Sequence changes in a minibinder designed against the S4 RNA-binding domain of eS4

The target was the S4 RNA-binding domain of small ribosomal subunit protein eS4 from Sulfolobus acidocaldarius.

Target sequence: VPLAILLKYYLKAVDTTREAKRIIFDGKVLVDGKVRRDYKYPVGLMDVVEIPSADLRVRIIPDNVRYLTTINISREDAKYKFVRIMN

Starting binder sequence: NEKKEILEEFKEDLKESKKEFEELKKAKDFKKIRDLKMLIRLYYEDLKGEFKDMEGDKDVIKLKNEYEKLLKEVNKALQ

Backbone model:
């Protein structure tokens, strides 16, 4: 899923798709702890997405209805990608 | 004014989307075409929301129709 779609459609963190593209280009969004400036950057299951300026931190998880959804996580939890899932 | 600038931005998004669709069709990258469809739909919903009080405006009607046409073409390519 492109990062802009995650922000706009799944998170509803922005009102418009253009706004999503803008904050991504501005370096406001992290994926797995690293700034990504490509609005089409692929994000998927168990990725951690952060917008620190908005104090927003989510993990992408499966959903029956929307295929994907997100859960809010703490700053400490955002440091850990789910290595356990790979076990 | 501000509304005219916003309308031009949607026109540029449409132009970029059309170019990307043609490139993806040549590459037969149907996964990326599905991702593009989702993006185009979001642009279209944003356009409708931004100009909900200007539904009679000739330029707004034309642009809405262009987005609808592109979505139909994208859906056909995915069949």
């Amino acid at each position: 899923v492109p990062l802009a779609i995650l922000l706009k459609y799944y998170l509803k963190a922005v009102d418009t798709t253009r706004e999503a593209k803008r904050i991504i280009f501005d370096g406001k969004v992290l994926v797995d702890g690293k700034v990504r400036r490509d609005y089409k950057y692929p994000v998927g299951l168990m990725d951690v997405v952060e917008i620190p300026s908005a104090d927003l931190r989510v993990r992408i998880i499966p959903d029956n209805v929307r295929y994907l959804t997100t859960i809010n996580i703490s700053r400490e939890d955002a440091k850990y990608k789910f290595v356990r899932i790979m076990n | 004014n501000e509304k005219k600038e916003i309308l031009e931005e949607f026109k540029e998004d449409l132009k970029e989307s059309k170019k990307e669709f043609e490139e993806l069709k040549k590459a037969k990258d149907f996964k990326k075409i599905r991702d593009l469809k989702m993006l185009i739909r979001l642009y279209y919903e944003d356009l409708k929301g931004e100009f909900k009080d200007m539904e009679g405006d000739k330029d707004v009607i034309k642009l809405k129709n262009e987005y609808e046409k592109l979505l139909k073409e994208v859906n056909k390519a995915l069949q």

All structures and binding outcomes were predicted from modeled complexes of target and binder, not measured.

In trial 1, binding with E9Y, in helix 1 of the binder, was predicted to worsen. The change replaced an acidic side chain with a neutral aromatic one. Neither this variant nor the starting binder could be placed reliably on the target, so no contact explained the loss. The starting binder remained the working design.

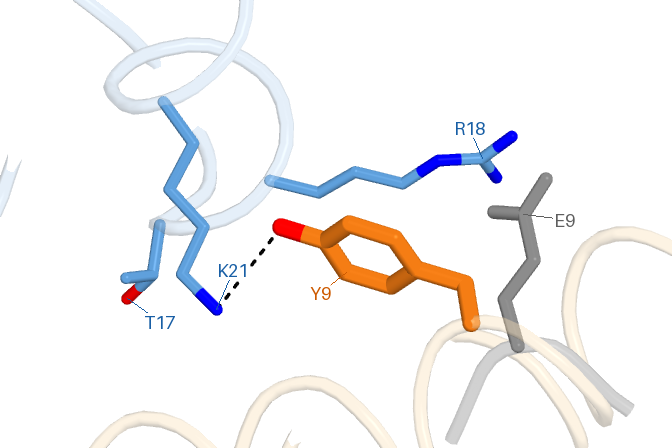
E9Y with target T17, R18 and K21, showing the old side chain in gray, the new one in orange and target residues in blue. The close-ups each come from a single predicted structure, whose polar contacts are dashed; the discussion ignores those that don't recur across predictions.

In trial 2, with Y43F/K76A, affinity was expected to stay about level. The pair removed a hydroxyl from helix 2 and a positive charge from helix 3. The binding geometry remained uncertain, the two effects could not be separated, and the pair was set aside.

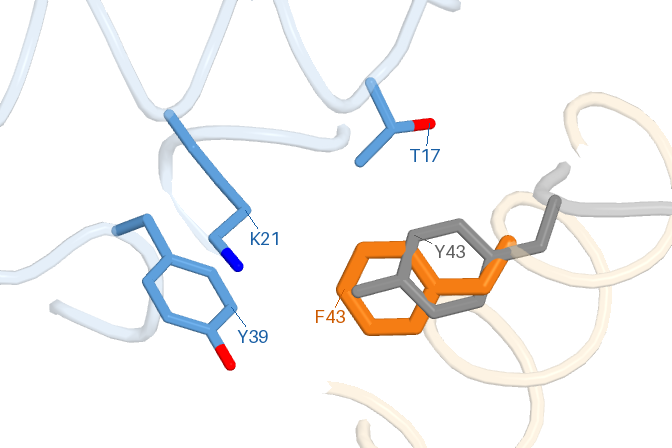
Y43F with target T17, K21 and Y39.

In trial 3, the computed affinity of the Y43L variant came out behind that of the working design, and the change was dropped. This suggested some value in an aromatic ring at binder position 43, although there was no dependable pose to show why.

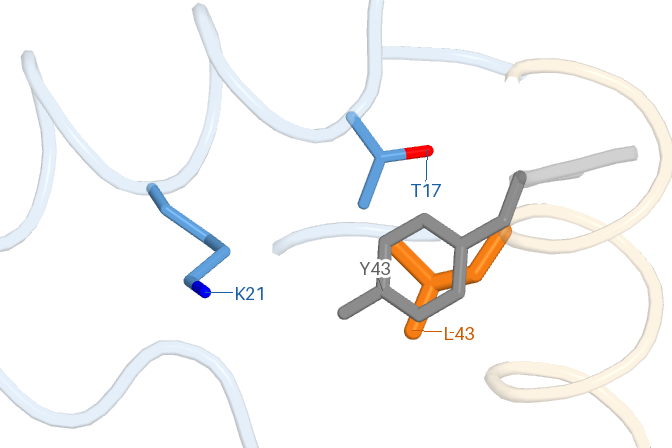
Y43L with target T17 and K21.

In trial 4, the helix 2 variant M38V/Y43L was assessed, and its predicted binding was worse. Again the binder had no settled placement. Since Y43L had been unfavorable alone, the loss could not be assigned to the valine. Neither change was kept.

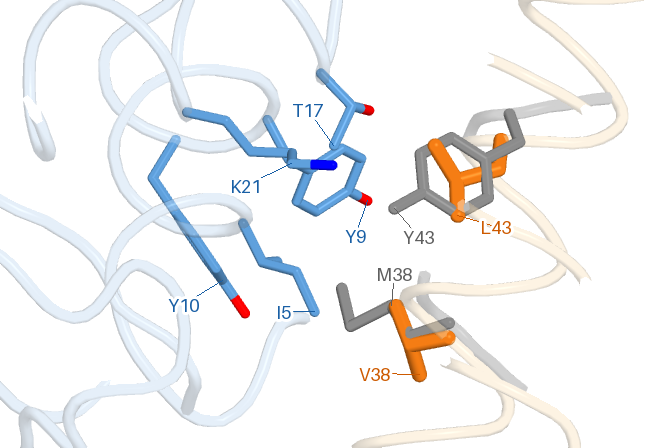
M38V/Y43L with target I5, Y9, Y10, T17 and K21.

In trial 5, modeled binding with F10Y improved. The binder could now be placed on the target, with the new helix 1 tyrosine just grazing target R18. A hydroxyl may suit the polar surroundings of an arginine, but so faint a contact hardly explained the gain. F10Y entered the working design.

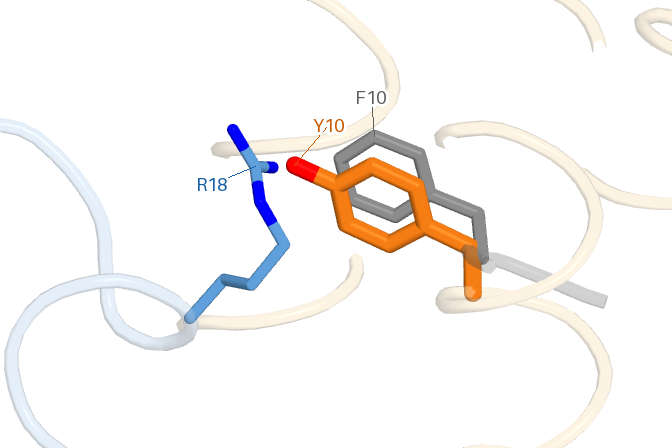
F10Y with target R18.

In trial 6, with L42S in helix 2, affinity was expected to increase greatly. The leucine had rested against target I5 and Y9. The serine still lay against target Y9 and formed hydrogen bonds with target K8, Y9 and T17, including one from its backbone to K8. Binder L39 also gained contact with target P2 and K40. The smaller side chain probably let helix 2 sit closer, so the gain need not have come from the hydroxyl. L42S was carried forward.

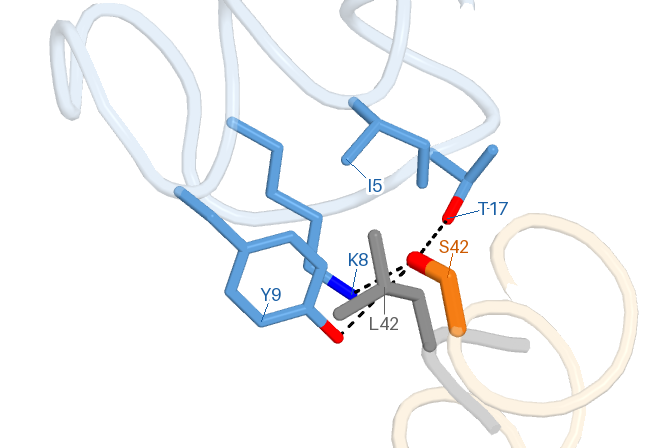
L42S with target I5, K8, Y9 and T17.

In trial 7, the computed affinity of M38L/L39M probably fell behind that of the working design. In helix 2, residue 38 shifted from target I5 to P2, while residue 39 kept target P2, I5 and Y39 but exchanged K40 for A4. Binder D35, Y43 and E45 gained contacts with target V1, K21 and Y9, respectively, to no apparent benefit. The original pair may have fitted this largely nonpolar patch better, and it was retained.

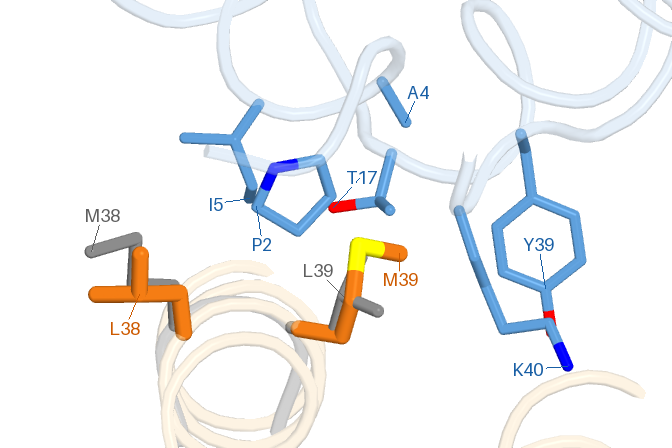
M38L/L39M with target P2, A4, I5, T17, Y39 and K40.

In trial 8, E50D was compared with the working design, and its predicted binding was about equivalent. Shortening this helix 2 side chain removed its salt bridge to target R18. Meanwhile, binder D35 engaged target V1, and binder Y43 formed a hydrogen bond with target Y39. Either these contacts compensated or the bridge contributed little. E50 was retained.

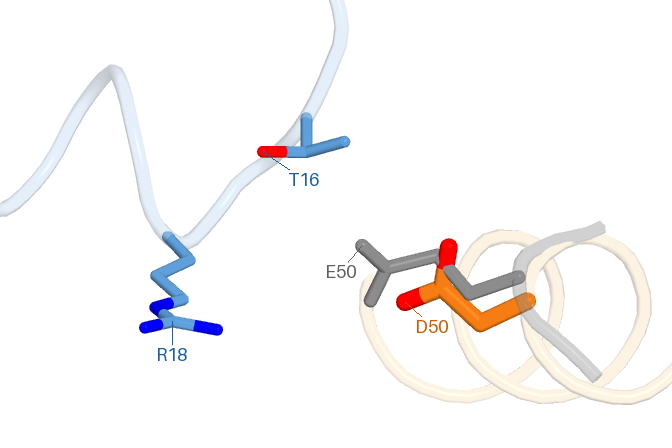
E50D with target T16 and R18.

In trial 9, binding with Y43F alone was predicted to improve. The tyrosine had touched target T17 and hydrogen-bonded to K21, whereas the phenylalanine nestled against T17, K21 and Y39. Binder I6 also met target R18, and binder D35 met target V1. Without its hydroxyl, the ring may have settled better among the nonpolar parts of its neighbors. The level result in trial 2 had come alongside K76A and before the binder had a defined pose, either of which could account for the difference. Y43F was adopted.

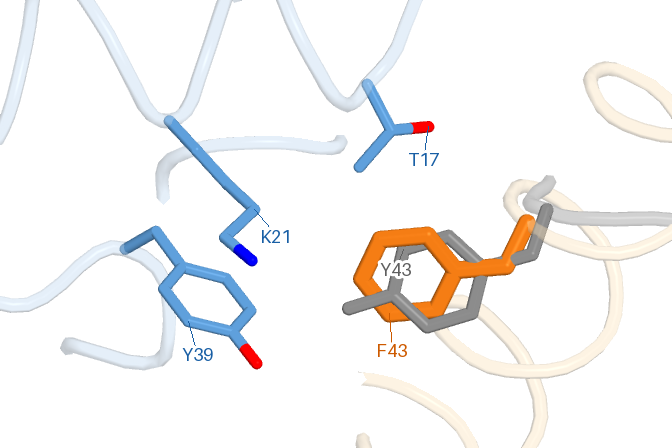
Y43F with target T17, K21 and Y39.

In trial 10, with R34M, expected affinity stayed about the same. Neither side chain at this helix 2 position made lasting contact with the target, which probably explained the tolerance. A new contact between binder M38 and target V1 brought no evident advantage, and the change was not kept.

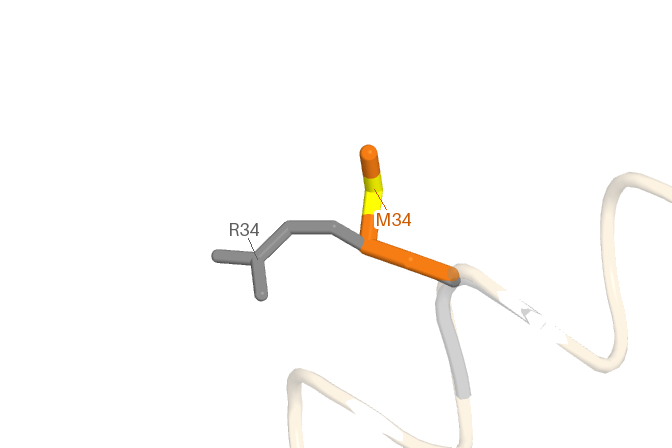
R34M, with no target residue near enough to be drawn.

In trial 11, the computed affinity of E8Q/D13T, both in helix 1, came out slightly ahead. Binder residue 8 had no persistent target partner before or after. At position 13, a salt bridge to target K21 became a hydrogen bond, and binder E16 took up a salt bridge with that lysine. Binder E9 gained another with target R22, binder S42 packed against target T17, and binder D35 lost target V1. The rearranged charge pairing may have helped, but neither change was tested alone. Both were carried forward.

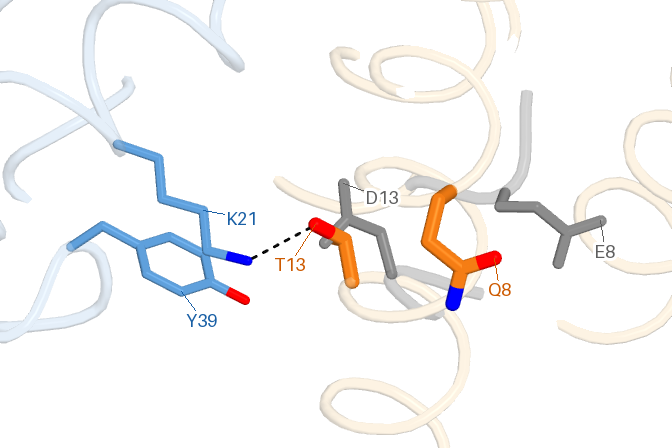
E8Q/D13T with target K21 and Y39.

In trial 12, E12D/L36N was assessed, and its modeled binding was essentially unchanged. Binder residue 12, in helix 1, had no stable contact in either form. In helix 2, L36 had only brushed target K40, and the asparagine lost that contact, while binder M38 reached target P2. Both changed positions appeared peripheral, and the working design stood.

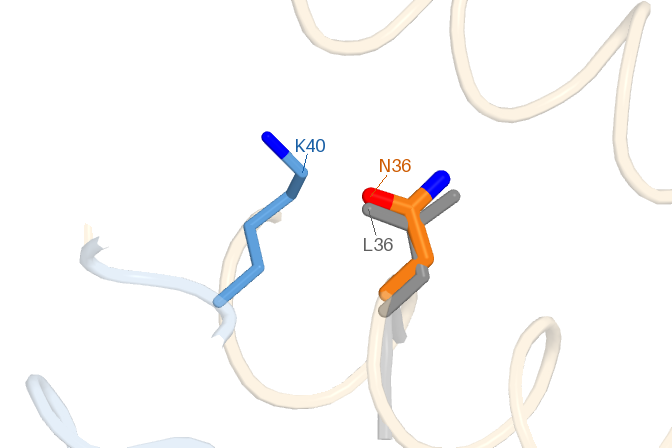
L36N with target K40.

In trial 13, predicted binding with D46T worsened sharply. This helix 2 aspartate had formed a salt bridge with target K8, lain against T16, and hydrogen-bonded to both the backbone and side chain of T17. With threonine, the complex could no longer be modeled with confidence. A neutral, branched side chain presumably could not replace a carboxylate that served several partners at once. D46 was retained.

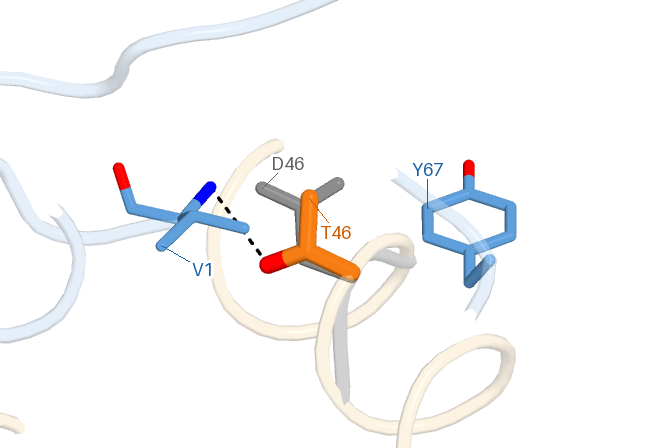
D46T with target V1 and Y67, the old binder superimposed on the new pose.

In trial 14, with Y10L/F51M, affinity was expected to hold roughly steady. Binder residue 10 lost its packing against target R18, and residue 51, in helix 2, had no regular target contact either way. Binder E9 and E16 lost their links to target R22 and Y39, respectively. Binder D46 traded a hydrogen bond to target T17 for packing on it and a bond to the R18 backbone, and binder M38 reached target P2. The tyrosine that had helped in trial 5 thus seemed replaceable in this setting. The pair was not adopted.

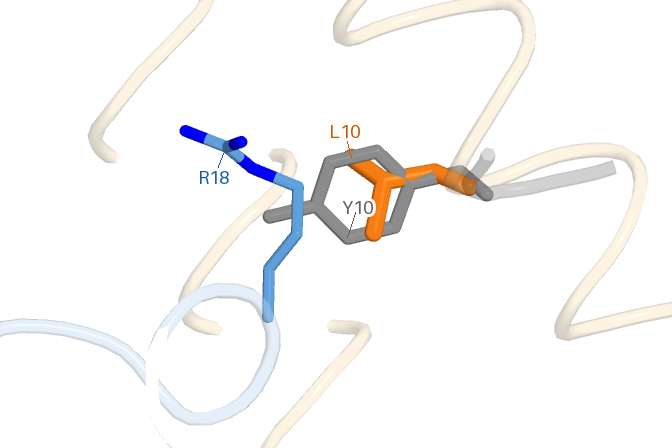
Y10L with target R18.

In trial 15, the computed affinity of D46Q came out far behind that of the working design. The aspartate's network with target K8, T16 and T17 again gave way to an uncertain pose. Glutamine, like threonine, can form hydrogen bonds, so polarity alone appeared insufficient. The site probably depended on the charge of aspartate, its shape, or both. The change was discarded.

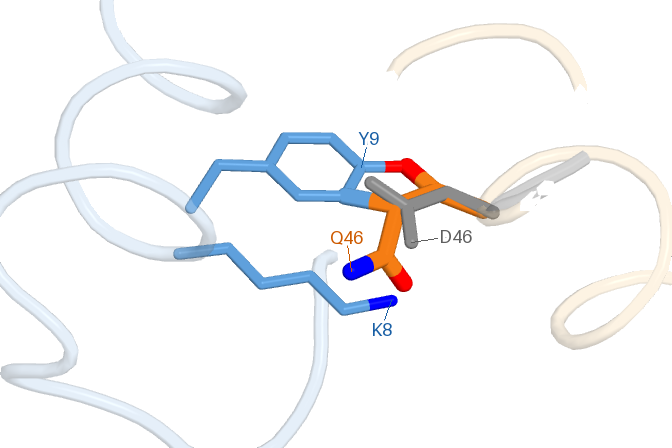
D46Q with target K8 and Y9, the old binder superimposed on the new pose.

In trial 16, the helix 1 variant I6W was evaluated, and its predicted binding was comparable. Tryptophan leaned on target R18 as isoleucine had, but that arginine lost its salt bridge with binder E9 and its packing with binder F43. The larger side chain seemed merely to redistribute contacts around the arginine, and I6 was retained.

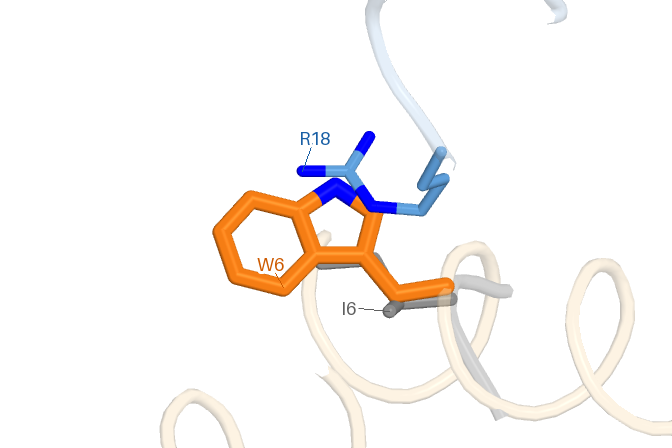
I6W with target R18.

In trial 17, modeled binding with S42A held. Alanine gave up the hydrogen bonds to target K8, Y9 and T17 but still fitted against Y9 and T17. Binder M38 gained target P2, while binder E16 lost target Y39 and binder F43 lost target K21. The even result suggested that small size, more than hydrogen bonding, underlay the advantage over leucine in trial 6. Serine stayed in the working design.

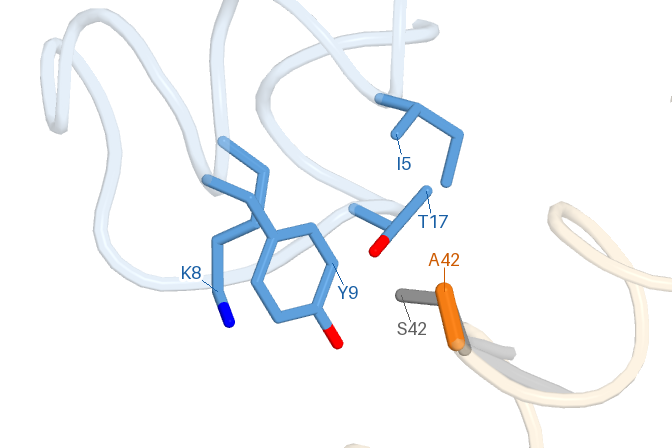
S42A with target I5, K8, Y9 and T17.

In trial 18, with N1S/S42A, expected affinity remained about level. Binder residue 1, in the terminal loop, did not engage the target in either form. The alanine again preserved packing without the serine's hydrogen bonds, and binder M38 again reached target P2, supporting the reading of trial 17. Neither change was kept.

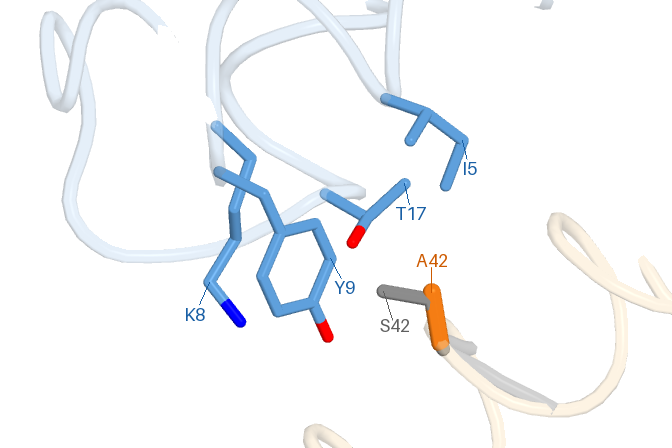
S42A with target I5, K8, Y9 and T17.

In trial 19, the computed affinity of F43L came out behind. Phenylalanine had spanned target T17, R18, K21 and Y39, whereas leucine reached only T17. Binder S42 lost its packing on target T17, binder D46 lost a hydrogen bond to the same residue, and binder E16 lost one to target Y39. In agreement with trial 3, a broad aromatic ring seemed to fill this site better than a branched aliphatic group. F43 was retained.

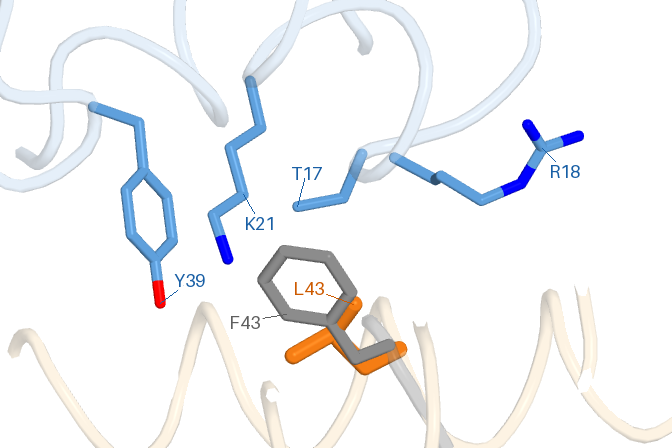
F43L with target T17, R18, K21 and Y39.

The best design overall carried E8Q/F10Y/D13T/L42S/Y43F. It had a confidently modeled interface and was predicted to bind far better than the starting binder.

Final binder sequence: NEKKEILQEYKETLKESKKEFEELKKAKDFKKIRDLKMLIRSFYEDLKGEFKDMEGDKDVIKLKNEYEKLLKEVNKALQ

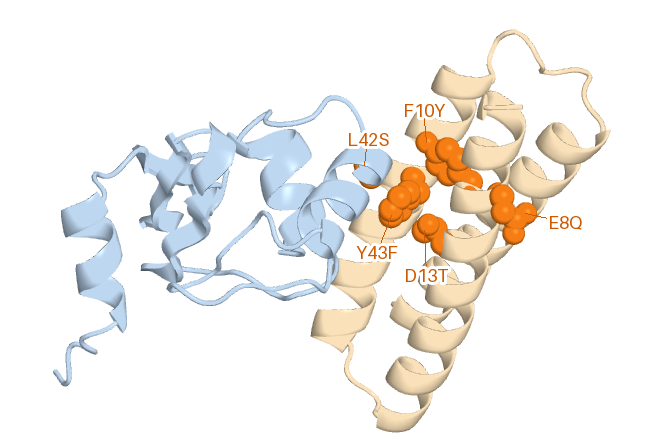
The whole final complex, with the target in pale blue, the binder in pale orange and side chains that differ from the start as orange spheres.

Taken together, the predictions favored an interface centered on binder positions 42, 43 and 46, along one face of helix 2. Position 46 called for aspartate, linking target K8 to the side chain and backbone of target T17. Position 42 called for a small residue, serine or alanine, against target Y9 and T17. Position 43 did best with phenylalanine, lying among target T17, R18, K21 and Y39. Beside this core, the nonpolar binder residues M38 and L39 covered the patch around target P2 and I5.

Around these positions, the favored design met the target's basic R18, R22 and K21 with acidic E9, E16 and E50, polar T13, and packing from I6 and Y10. This margin appeared more forgiving, since variants at binder positions 6, 10 and 50 held level once a pose was established. The predictions argued against replacing binder D46 with a neutral polar residue, against leucine at position 42 or 43, and against tyrosine at position 9 in the starting binder. With less certainty, they also disfavored swapping the methionine and leucine at positions 38 and 39.